# Editing a nanobody against bacterial aspartate aminotransferase

Target, a bacterial aspartate aminotransferase sequence: MVATILSNEALRAIWEQELTDMRQRIHRMRQLFVNTLQEKGAEQDFSFIINQNGMFSFSGLTKEQVLRLRDEFGVYAVNSGRVNVAGMTPDNMAPLCEAIVAVL

Starting binder, a 120-residue nanobody: EVQLAESGGGLVEPGGSLRLSCAASGRISPFDGLGWGRQAPGKQRELVATIDILGDTEYVDSVKGRFTISRDNAKNTVYLQMNSLKPEDTAVYYCNAEKPGPGFGIEESWGQGTQVTVSS

Modelled complex:
Amino acid sequence: MVATILSNEALRAIWEQELTDMRQRIHRMRQLFVNTLQEKGAEQDFSFIINQNGMFSFSGLTKEQVLRLRDEFGVYAVNSGRVNVAGMTPDNMAPLCEAIVAVL
Amino acid sequence: EVQLAESGGGLVEPGGSLRLSCAASGRISPFDGLGWGRQAPGKQRELVATIDILGDTEYVDSVKGRFTISRDNAKNTVYLQMNSLKPEDTAVYYCNAEKPGPGFGIEESWGQGTQVTVSS
Repeated sequence: MVATILSNEALRAIWEQELTDMRQRIHRMRQLFVNTLQEKGAEQDFSFIINQNGMFSFSGLTKEQVLRLRDEFGVYAVNSGRVNVAGMTPDNMAPLCEAIVAVL
Repeated sequence: EVQLAESGGGLVEPGGSLRLSCAASGRISPFDGLGWGRQAPGKQRELVATIDILGDTEYVDSVKGRFTISRDNAKNTVYLQMNSLKPEDTAVYYCNAEKPGPGFGIEESWGQGTQVTVSS
């Protein structure tokens, strides 16, 4: 990343603002995700997700639960239970969380 | 396809240190997540450290404070500095790349692994 950043101060500032905006959106989606899980009846405390970083996270599902999400609900996570938070939106949040609660 | 080549494994005494390297090539971009997983004998592979384009890192609790992940985007290389090694860190360590997949999915690629053995 260093070599790309050194070529233009204005482009670097735009890039850094875009990264900041993405972090803020990811944080908002993590918060909405945790709140929606609670609203749909999850009894586990998923608040640890709010403190995770980056575009890909959420852990706490077993391999068996991940397979049920895929087979019963068409929701695809990797076997480790990680999902793409960048793909979450306010519009798709409710069905995602309903499916997760159903397999808990 | 993504190609991942690990190096830096070996035999070390408890309390020692190792630095793993992974060269990524093929269909890899700066936007892909990079990481390290490990598989101990008789156990399932677990992701232990990740780093993304935002520079954000995540670690499993058992390695926090001891392991540090870093990346060099110009070389498409990811590193894992492992300090204060314990016998329970003994495992094959695999480099990992994560690409956004359809919907909420993640497309994973794994290297062939490098052995780390911590024993006195």

The site combined target helices bearing W15, L19 and R23, a loop from Q52 to M55, strands bearing F56 and R82 to N84, and a largely hydrophobic patch around M88 and L96. The nanobody's CDR2 lay against the R23 helix and the loop, while CDR3 covered the strands and the patch. Residues are numbered sequentially along each chain, not by an antibody scheme.

All structures and binding outcomes here were computed, not measured.

## 1. F31G and F104L

Predicted affinity after F31G and F104L was essentially unchanged, so the starting design stayed. In the binder's CDR1, F31 had rested on target W15, whereas glycine only grazed M55. In CDR3, L104 lost phenylalanine's contact with target N92 but kept G87, M88, L96 and the backbone hydrogen bond to N84. Neither ring appeared essential.

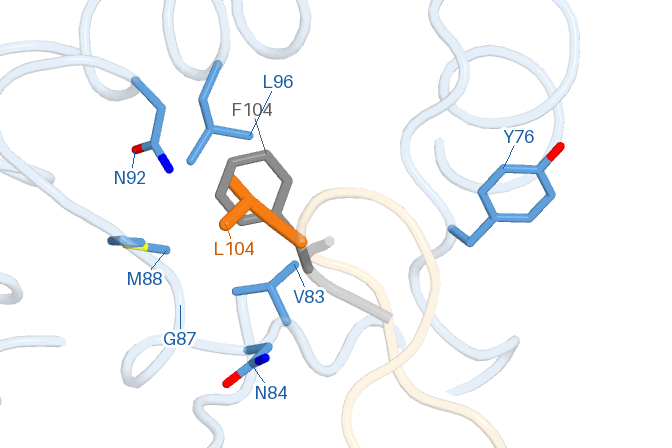
F104L near target N84, M88 and L96, with the old side chain gray, the new one orange and target residues blue. In every panel, a dashed line is a polar contact in that particular model; the text counts only contacts that most of the models share.

## 2. L54K and F104K

L54K with F104K was predicted to leave the nanobody less able to bind, and both were dropped. Binder L54, in CDR2, had lain against target L19 and R23, and F104 against M88 and L96. The variant could not be placed reliably. Charge on either greasy surface could be costly, and K54 might also have repelled R23.

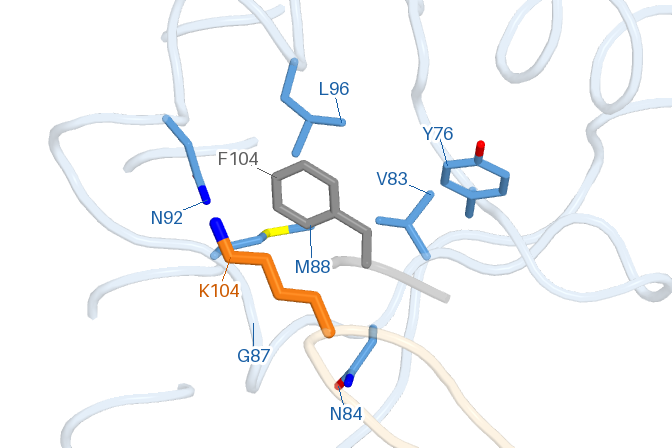
F104K near target N84, M88 and L96.

## 3. F104P and I106K

Versus the best design so far, F104P with I106K was expected to bind worse and was not kept. Its position on the target was uncertain. Binder I106 had nestled among target F56, V78, R82, V83 and N84, an unpromising home for a positive charge. Proline also removed the ring at 104 and restricted the backbone, so the two effects could not be separated.

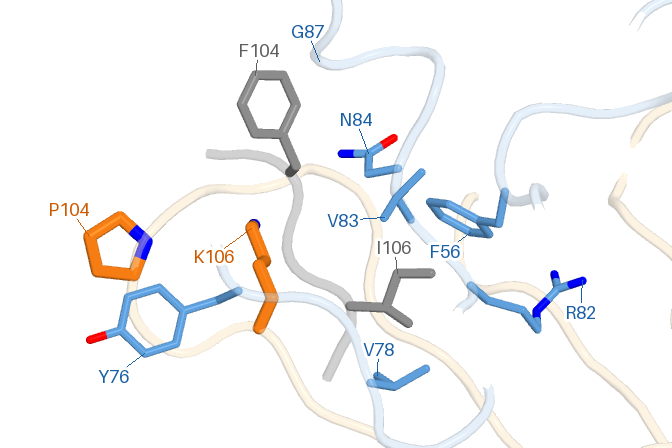
F104P and I106K laid onto the earlier design's pose, near target F56, V78, R82 and N84.

## 4. I53M and L54Y

The computed outcome of I53M with L54Y was negative for binding, and the pair was discarded. Binder I53 had only brushed target W15 and M55, while L54 had met L19 and R23. A longer methionine or tyrosine's polar tip may have fitted poorly, but no dependable arrangement emerged to show which.

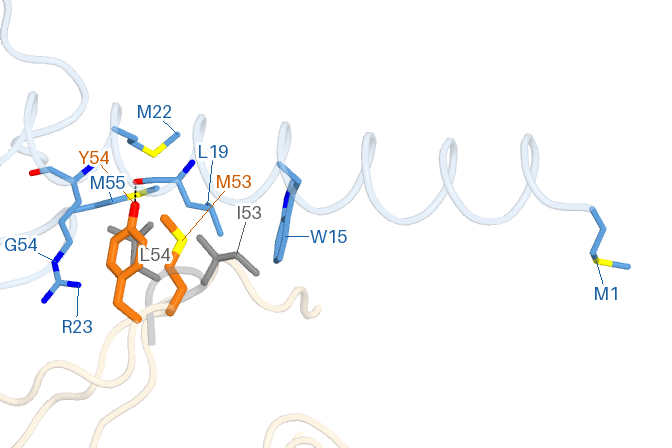
L54Y and I53M near target W15, L19, R23 and M55.

## 5. F104L and G105E

With F104L and G105E, the nanobody was predicted to bind about the same, leaving the starting design in place. Binder L104 again touched target G87, M88 and L96, though this time without the hydrogen bond to N84. E105 leaned on target Y76, which glycine had merely skimmed. A new contact did not guarantee a net gain.

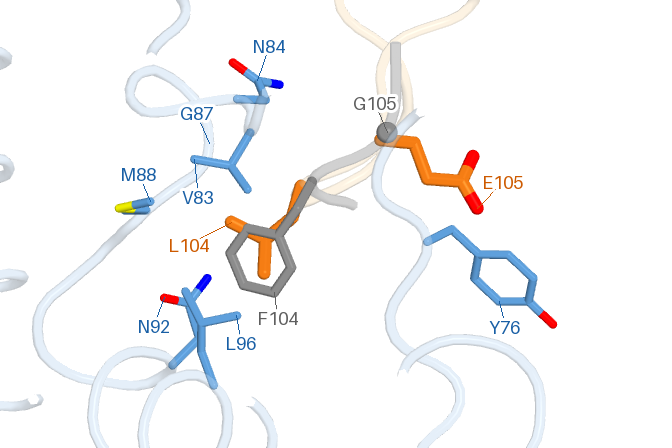
F104L and G105E near target Y76, N84, M88 and L96.

## 6. L54F and E58Q

Predicted affinity improved after L54F and E58Q, and this became the best design so far. Binder F54 kept leucine's contacts with target L19 and R23 and extended to M22, I26, G54 and M55, although the backbone hydrogen bond to R23 disappeared. The broad ring plausibly filled this hollow between helix and loop more completely.

Binder E58 had touched target Q52 and hydrogen-bonded to N53. Q58 instead bonded to R82 and to the backbones of N53 and F56. An amide can donate as well as accept hydrogen bonds, which may suit this mix of partners. Either edit, or both, could have supplied the gain.

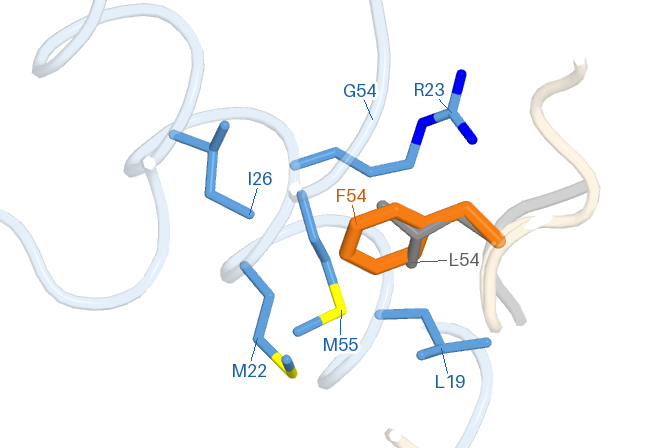
L54F near target L19, M22, R23, I26 and M55.

## 7. T50S

T50S was predicted to leave the nanobody far less able to bind, and threonine stayed. Binder T50, in CDR2, had been in faint contact with target R82, and serine made no lasting contact. Nearby, binder D52 shifted its hydrogen bond from the backbone of target M55 to G54, binder D56 lost its bond to G54, and F54 left M55. Threonine's methyl group may have supported the shape of CDR2.

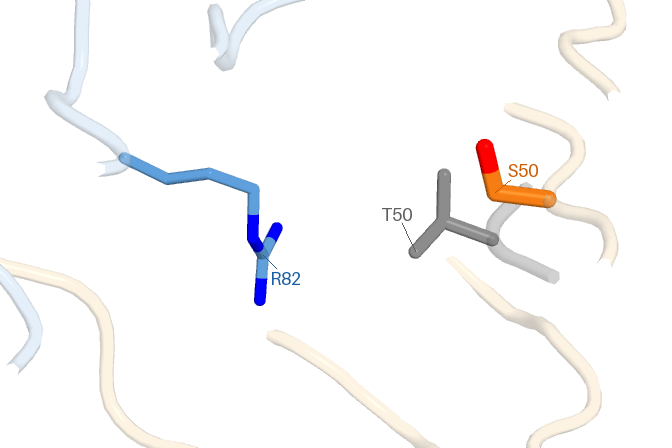
T50S near target R82.

## 8. G33L and D56L

Against the best design so far, G33L with D56L was expected to bind much worse and was set aside. No trustworthy complex was obtained. Binder D56 had formed a salt bridge with target R23 and a hydrogen bond to the G54 backbone, neither available to a leucine side chain. G33L also added bulk where the binder's CDR1 passed close to target F56, so either edit might have been responsible.

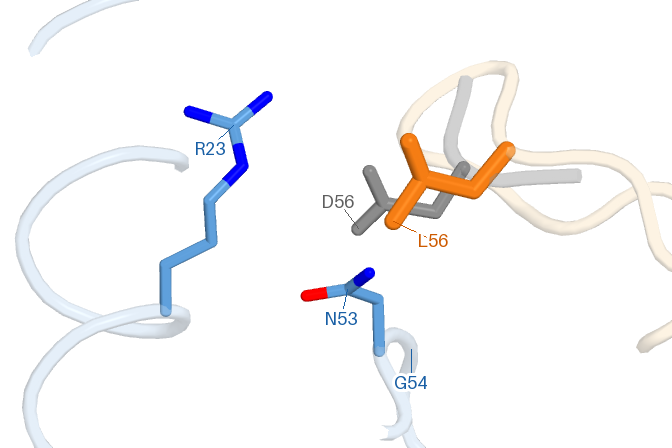
D56L near target R23, N53 and G54.

## 9. F54V

Computed binding after F54V fell sharply, so phenylalanine stayed. Binder V54 reached only target L19 and R23, giving up M22, I26, G54 and M55. Its neighbor I53 lost target W15 and L19, and D52 lost its hydrogen bond to M55. This single edit suggested that hydrophobicity was insufficient here without the size to span the hollow.

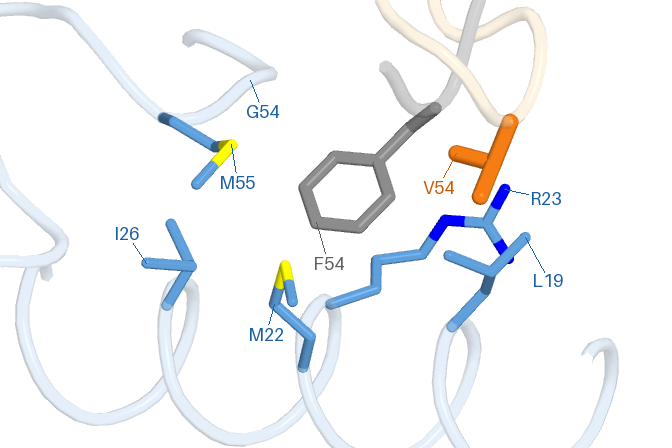
F54V near target L19, M22, R23 and I26.

## 10. I106Y

The I106Y variant was predicted to bind far worse and was rejected. Binder I106 had fitted among target F56, V78 and R82 to N84, but with tyrosine the nanobody had no well-defined placement. Together with the lysine variant in step 3, this hinted at a snug site for a compact, nonpolar side chain.

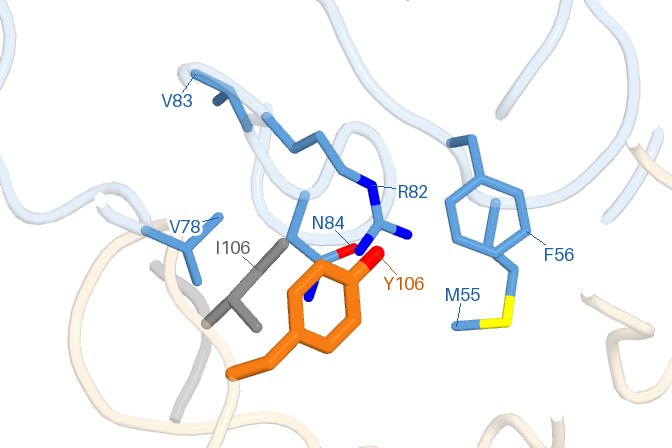
I106Y near target F56, V78, R82 and V83.

## 11. F54W

Predicted affinity after F54W was about level, and F54 was retained. Binder W54 still covered target M22, R23, I26 and G54 and hydrogen-bonded to the L19 backbone. However, it lost M55, and binder D52 and D56 lost their hydrogen bonds to the target loop. The hollow apparently accepted the larger ring, with gains and losses roughly cancelling.

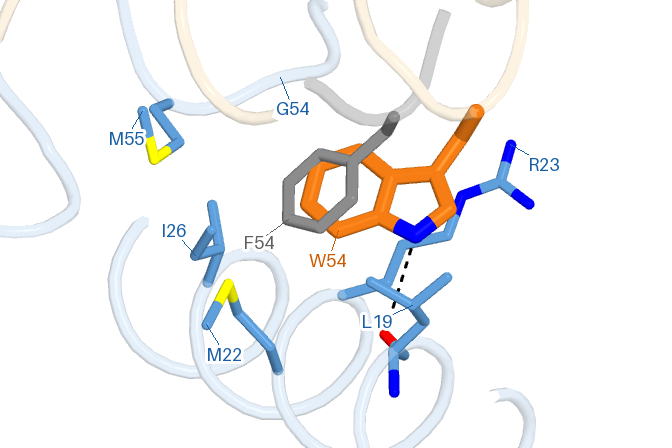
F54W near target L19, M22, R23 and I26.

## 12. G101L

G101L was predicted to make the nanobody far better able to bind, and it joined the best design so far. Binder G101, in CDR3, had scarcely met target N84, whereas L101 hydrogen-bonded to it through the backbone. Binder E98 lost some contact with target R82. The leucine side chain gained no target contact, so the interface did not fully explain the gain. Replacing a flexible glycine may have steadied the loop.

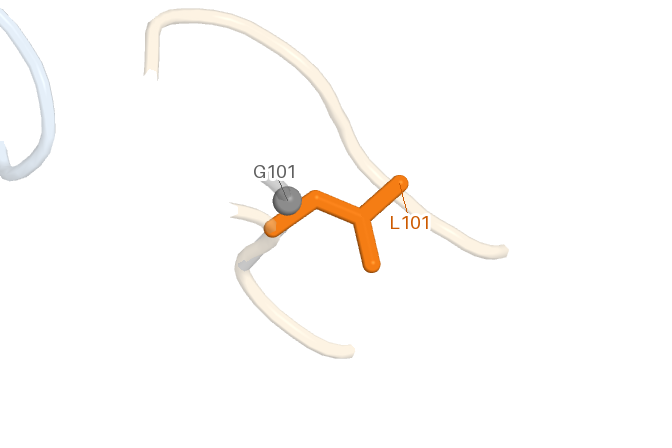
G101L, with no target residue close enough to be drawn.

## 13. T57K and F104P

Versus the best design so far, T57K with F104P was expected to bind better, and both were carried forward. Binder position 57 had no persistent target contact before or after. P104 gave up phenylalanine's contact with target V75 but kept M88, L96 and the backbone bond to N84. Binder I106 gained a backbone hydrogen bond with target Y76, and E98 settled back against R82.

Proline may have held CDR3 in a favorable shape, though a contribution from K57 could not be excluded. Its acceptance here cast more suspicion on I106K in step 3, albeit in a different background.

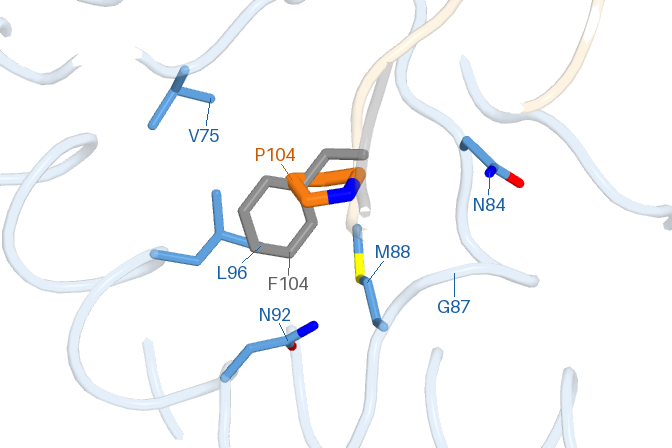
F104P near target V75, N84, M88 and L96.

## 14. P104Y and E108L

The computed outcome of P104Y with E108L was strongly negative for binding, and neither was kept. Binder Y104 added target V75 and N92 to proline's contacts, but I106 lost its backbone bond with Y76. Binder L108 touched target V78, as glutamate had. Wider coverage apparently failed to offset the loss of proline's rigidity, glutamate's charge, or both.

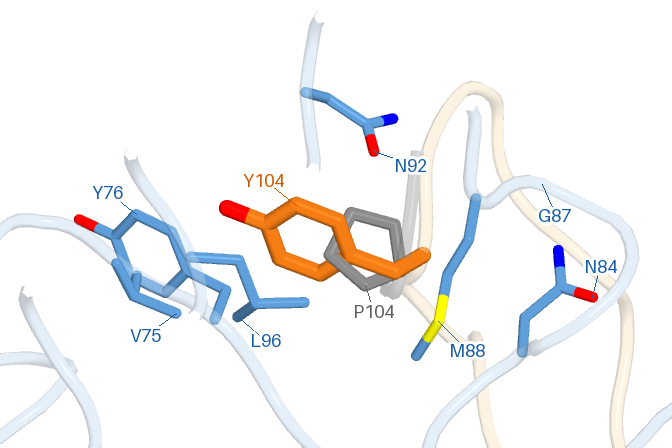
P104Y near target V75, Y76, M88 and N92.

## 15. L101I and P104F

With L101I and P104F, the nanobody was predicted to bind worse, so L101 and P104 stayed. Binder I101 kept the backbone bond to target N84, and G105 gained one. F104 traded target M88 for V75, and the bond between binder I106 and target Y76 vanished again. That repetition fitted a shaping role for proline, though isoleucine's branching near the backbone might also have mattered.

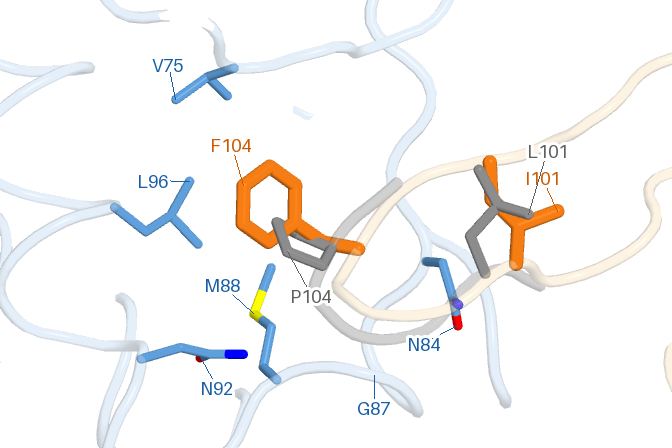
P104F and L101I near target V75, N84, M88 and L96.

## 16. L101H

Predicted affinity was reduced after L101H, and leucine was retained. Binder H101 made the same backbone bond to target N84, so that bond alone could not account for leucine's advantage. Binder G103 gained a backbone bond with target G87, while P104 lost M88. The side chain at 101 seemed to act indirectly, perhaps by positioning the loop's tip.

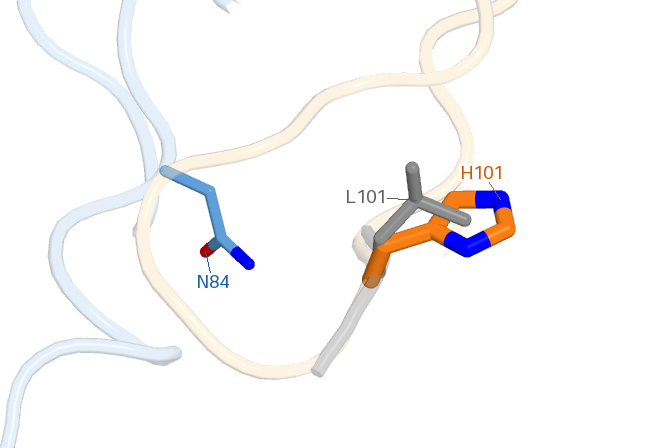
L101H near target N84.

## 17. G103H and E108I

G103H with E108I was predicted to leave the nanobody much less able to bind, and both were dropped. Binder H103 preserved glycine's backbone bond to target N84, and I108 still touched V78. Binder L47 and G105 even gained contacts, so the interface offered no clear explanation. The turn may have needed glycine, or the cost may have come from replacing E108 with a hydrophobic residue, as in step 14.

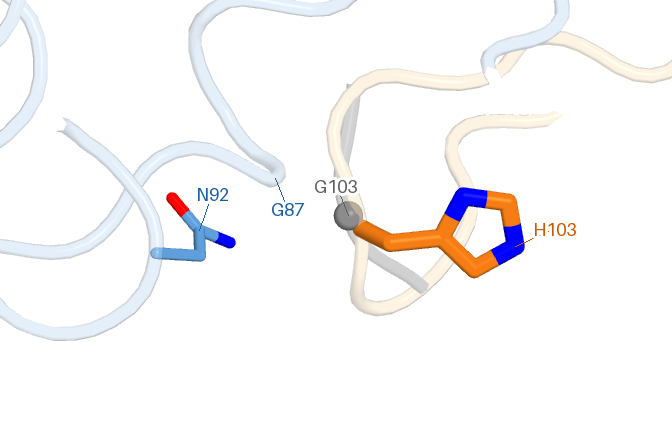
G103H near target G87 and N92.

## 18. P100G and L101F

Against the best design so far, P100G with L101F was expected to bind far worse and was discarded. Binder P100 had pressed against target M55 and F56, whereas glycine only skimmed F56 and N84. F101 kept the backbone bond to N84, and binder F54 lost target G54. Removing proline plausibly cost both packing and rigidity, but the ring at 101 could have shared the blame.

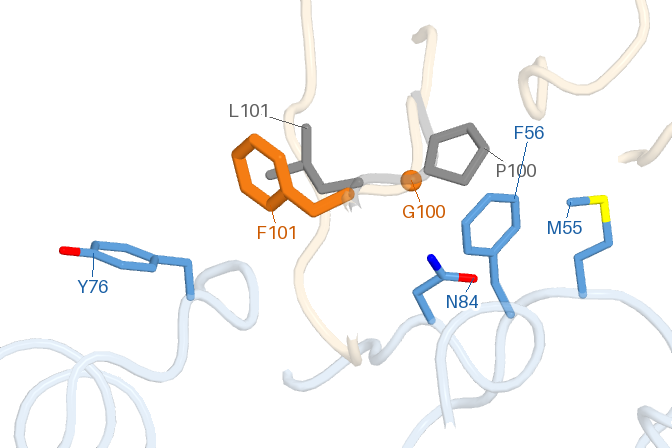
P100G and L101F near target M55, F56 and N84.

## 19. F31W

Computed binding after F31W was roughly flat, so F31 stayed. Binder W31 kept phenylalanine's contacts with target M22 and M55 and also reached W15. As with glycine in step 1, side-chain size at this position seemed to matter little.

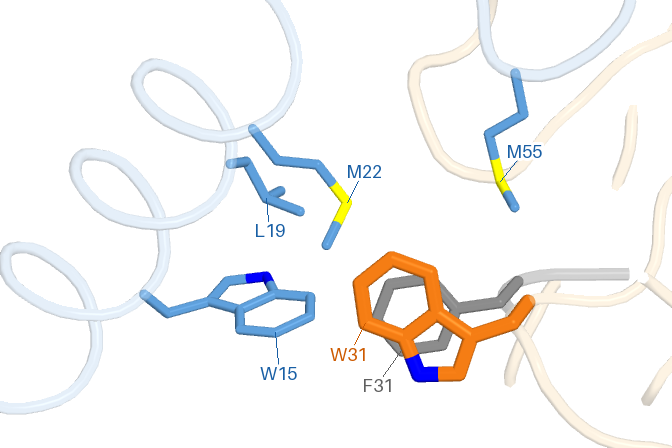
F31W near target W15, M22 and M55.

## The best design and what the target favors

The best design overall came from step 13 and carried L54F, T57K, E58Q, G101L and F104P. It had a confidently modelled interface and was predicted to bind far better than the starting nanobody.

Final sequence: EVQLAESGGGLVEPGGSLRLSCAASGRISPFDGLGWGRQAPGKQRELVATIDIFGDKQYVDSVKGRFTISRDNAKNTVYLQMNSLKPEDTAVYYCNAEKPLPGPGIEESWGQGTQVTVSS

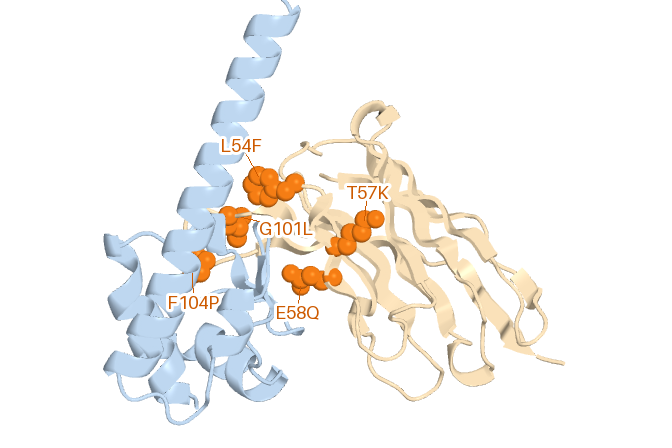
The final complex, with the target pale blue, the binder pale orange and side chains that differ from the start as orange spheres.

In CDR2, the predictions favored phenylalanine, or equally tryptophan, at binder position 54, spanning the hollow beside target L19, M22, R23 and I26. Tyrosine fared worse, though it was only tried with I53M. Around that ring, the favored design kept T50 beside target R82 and used polar D52, D56 and Q58 to bond with the target backbone from N53 to F56.

In CDR3, they favored compact, nonpolar I106 against target F56, V78 and V83, with E98 forming a salt bridge to R82. They also appeared to favor a well-shaped loop, with P100 on target M55 and F56, leucine at 101, and G103 and P104 presenting their backbones to N84. Only leucine's benefit was isolated among those loop residues.

The predictions argued against shrinking binder positions 50 or 54, or placing tyrosine at 106 or histidine at 101. On evidence from paired edits, they also discouraged lysine at 54, 104 or 106 and hydrophobic replacements for D56 or E108. Extra contacts at 31, 104 or 105 were not enough to improve predicted binding.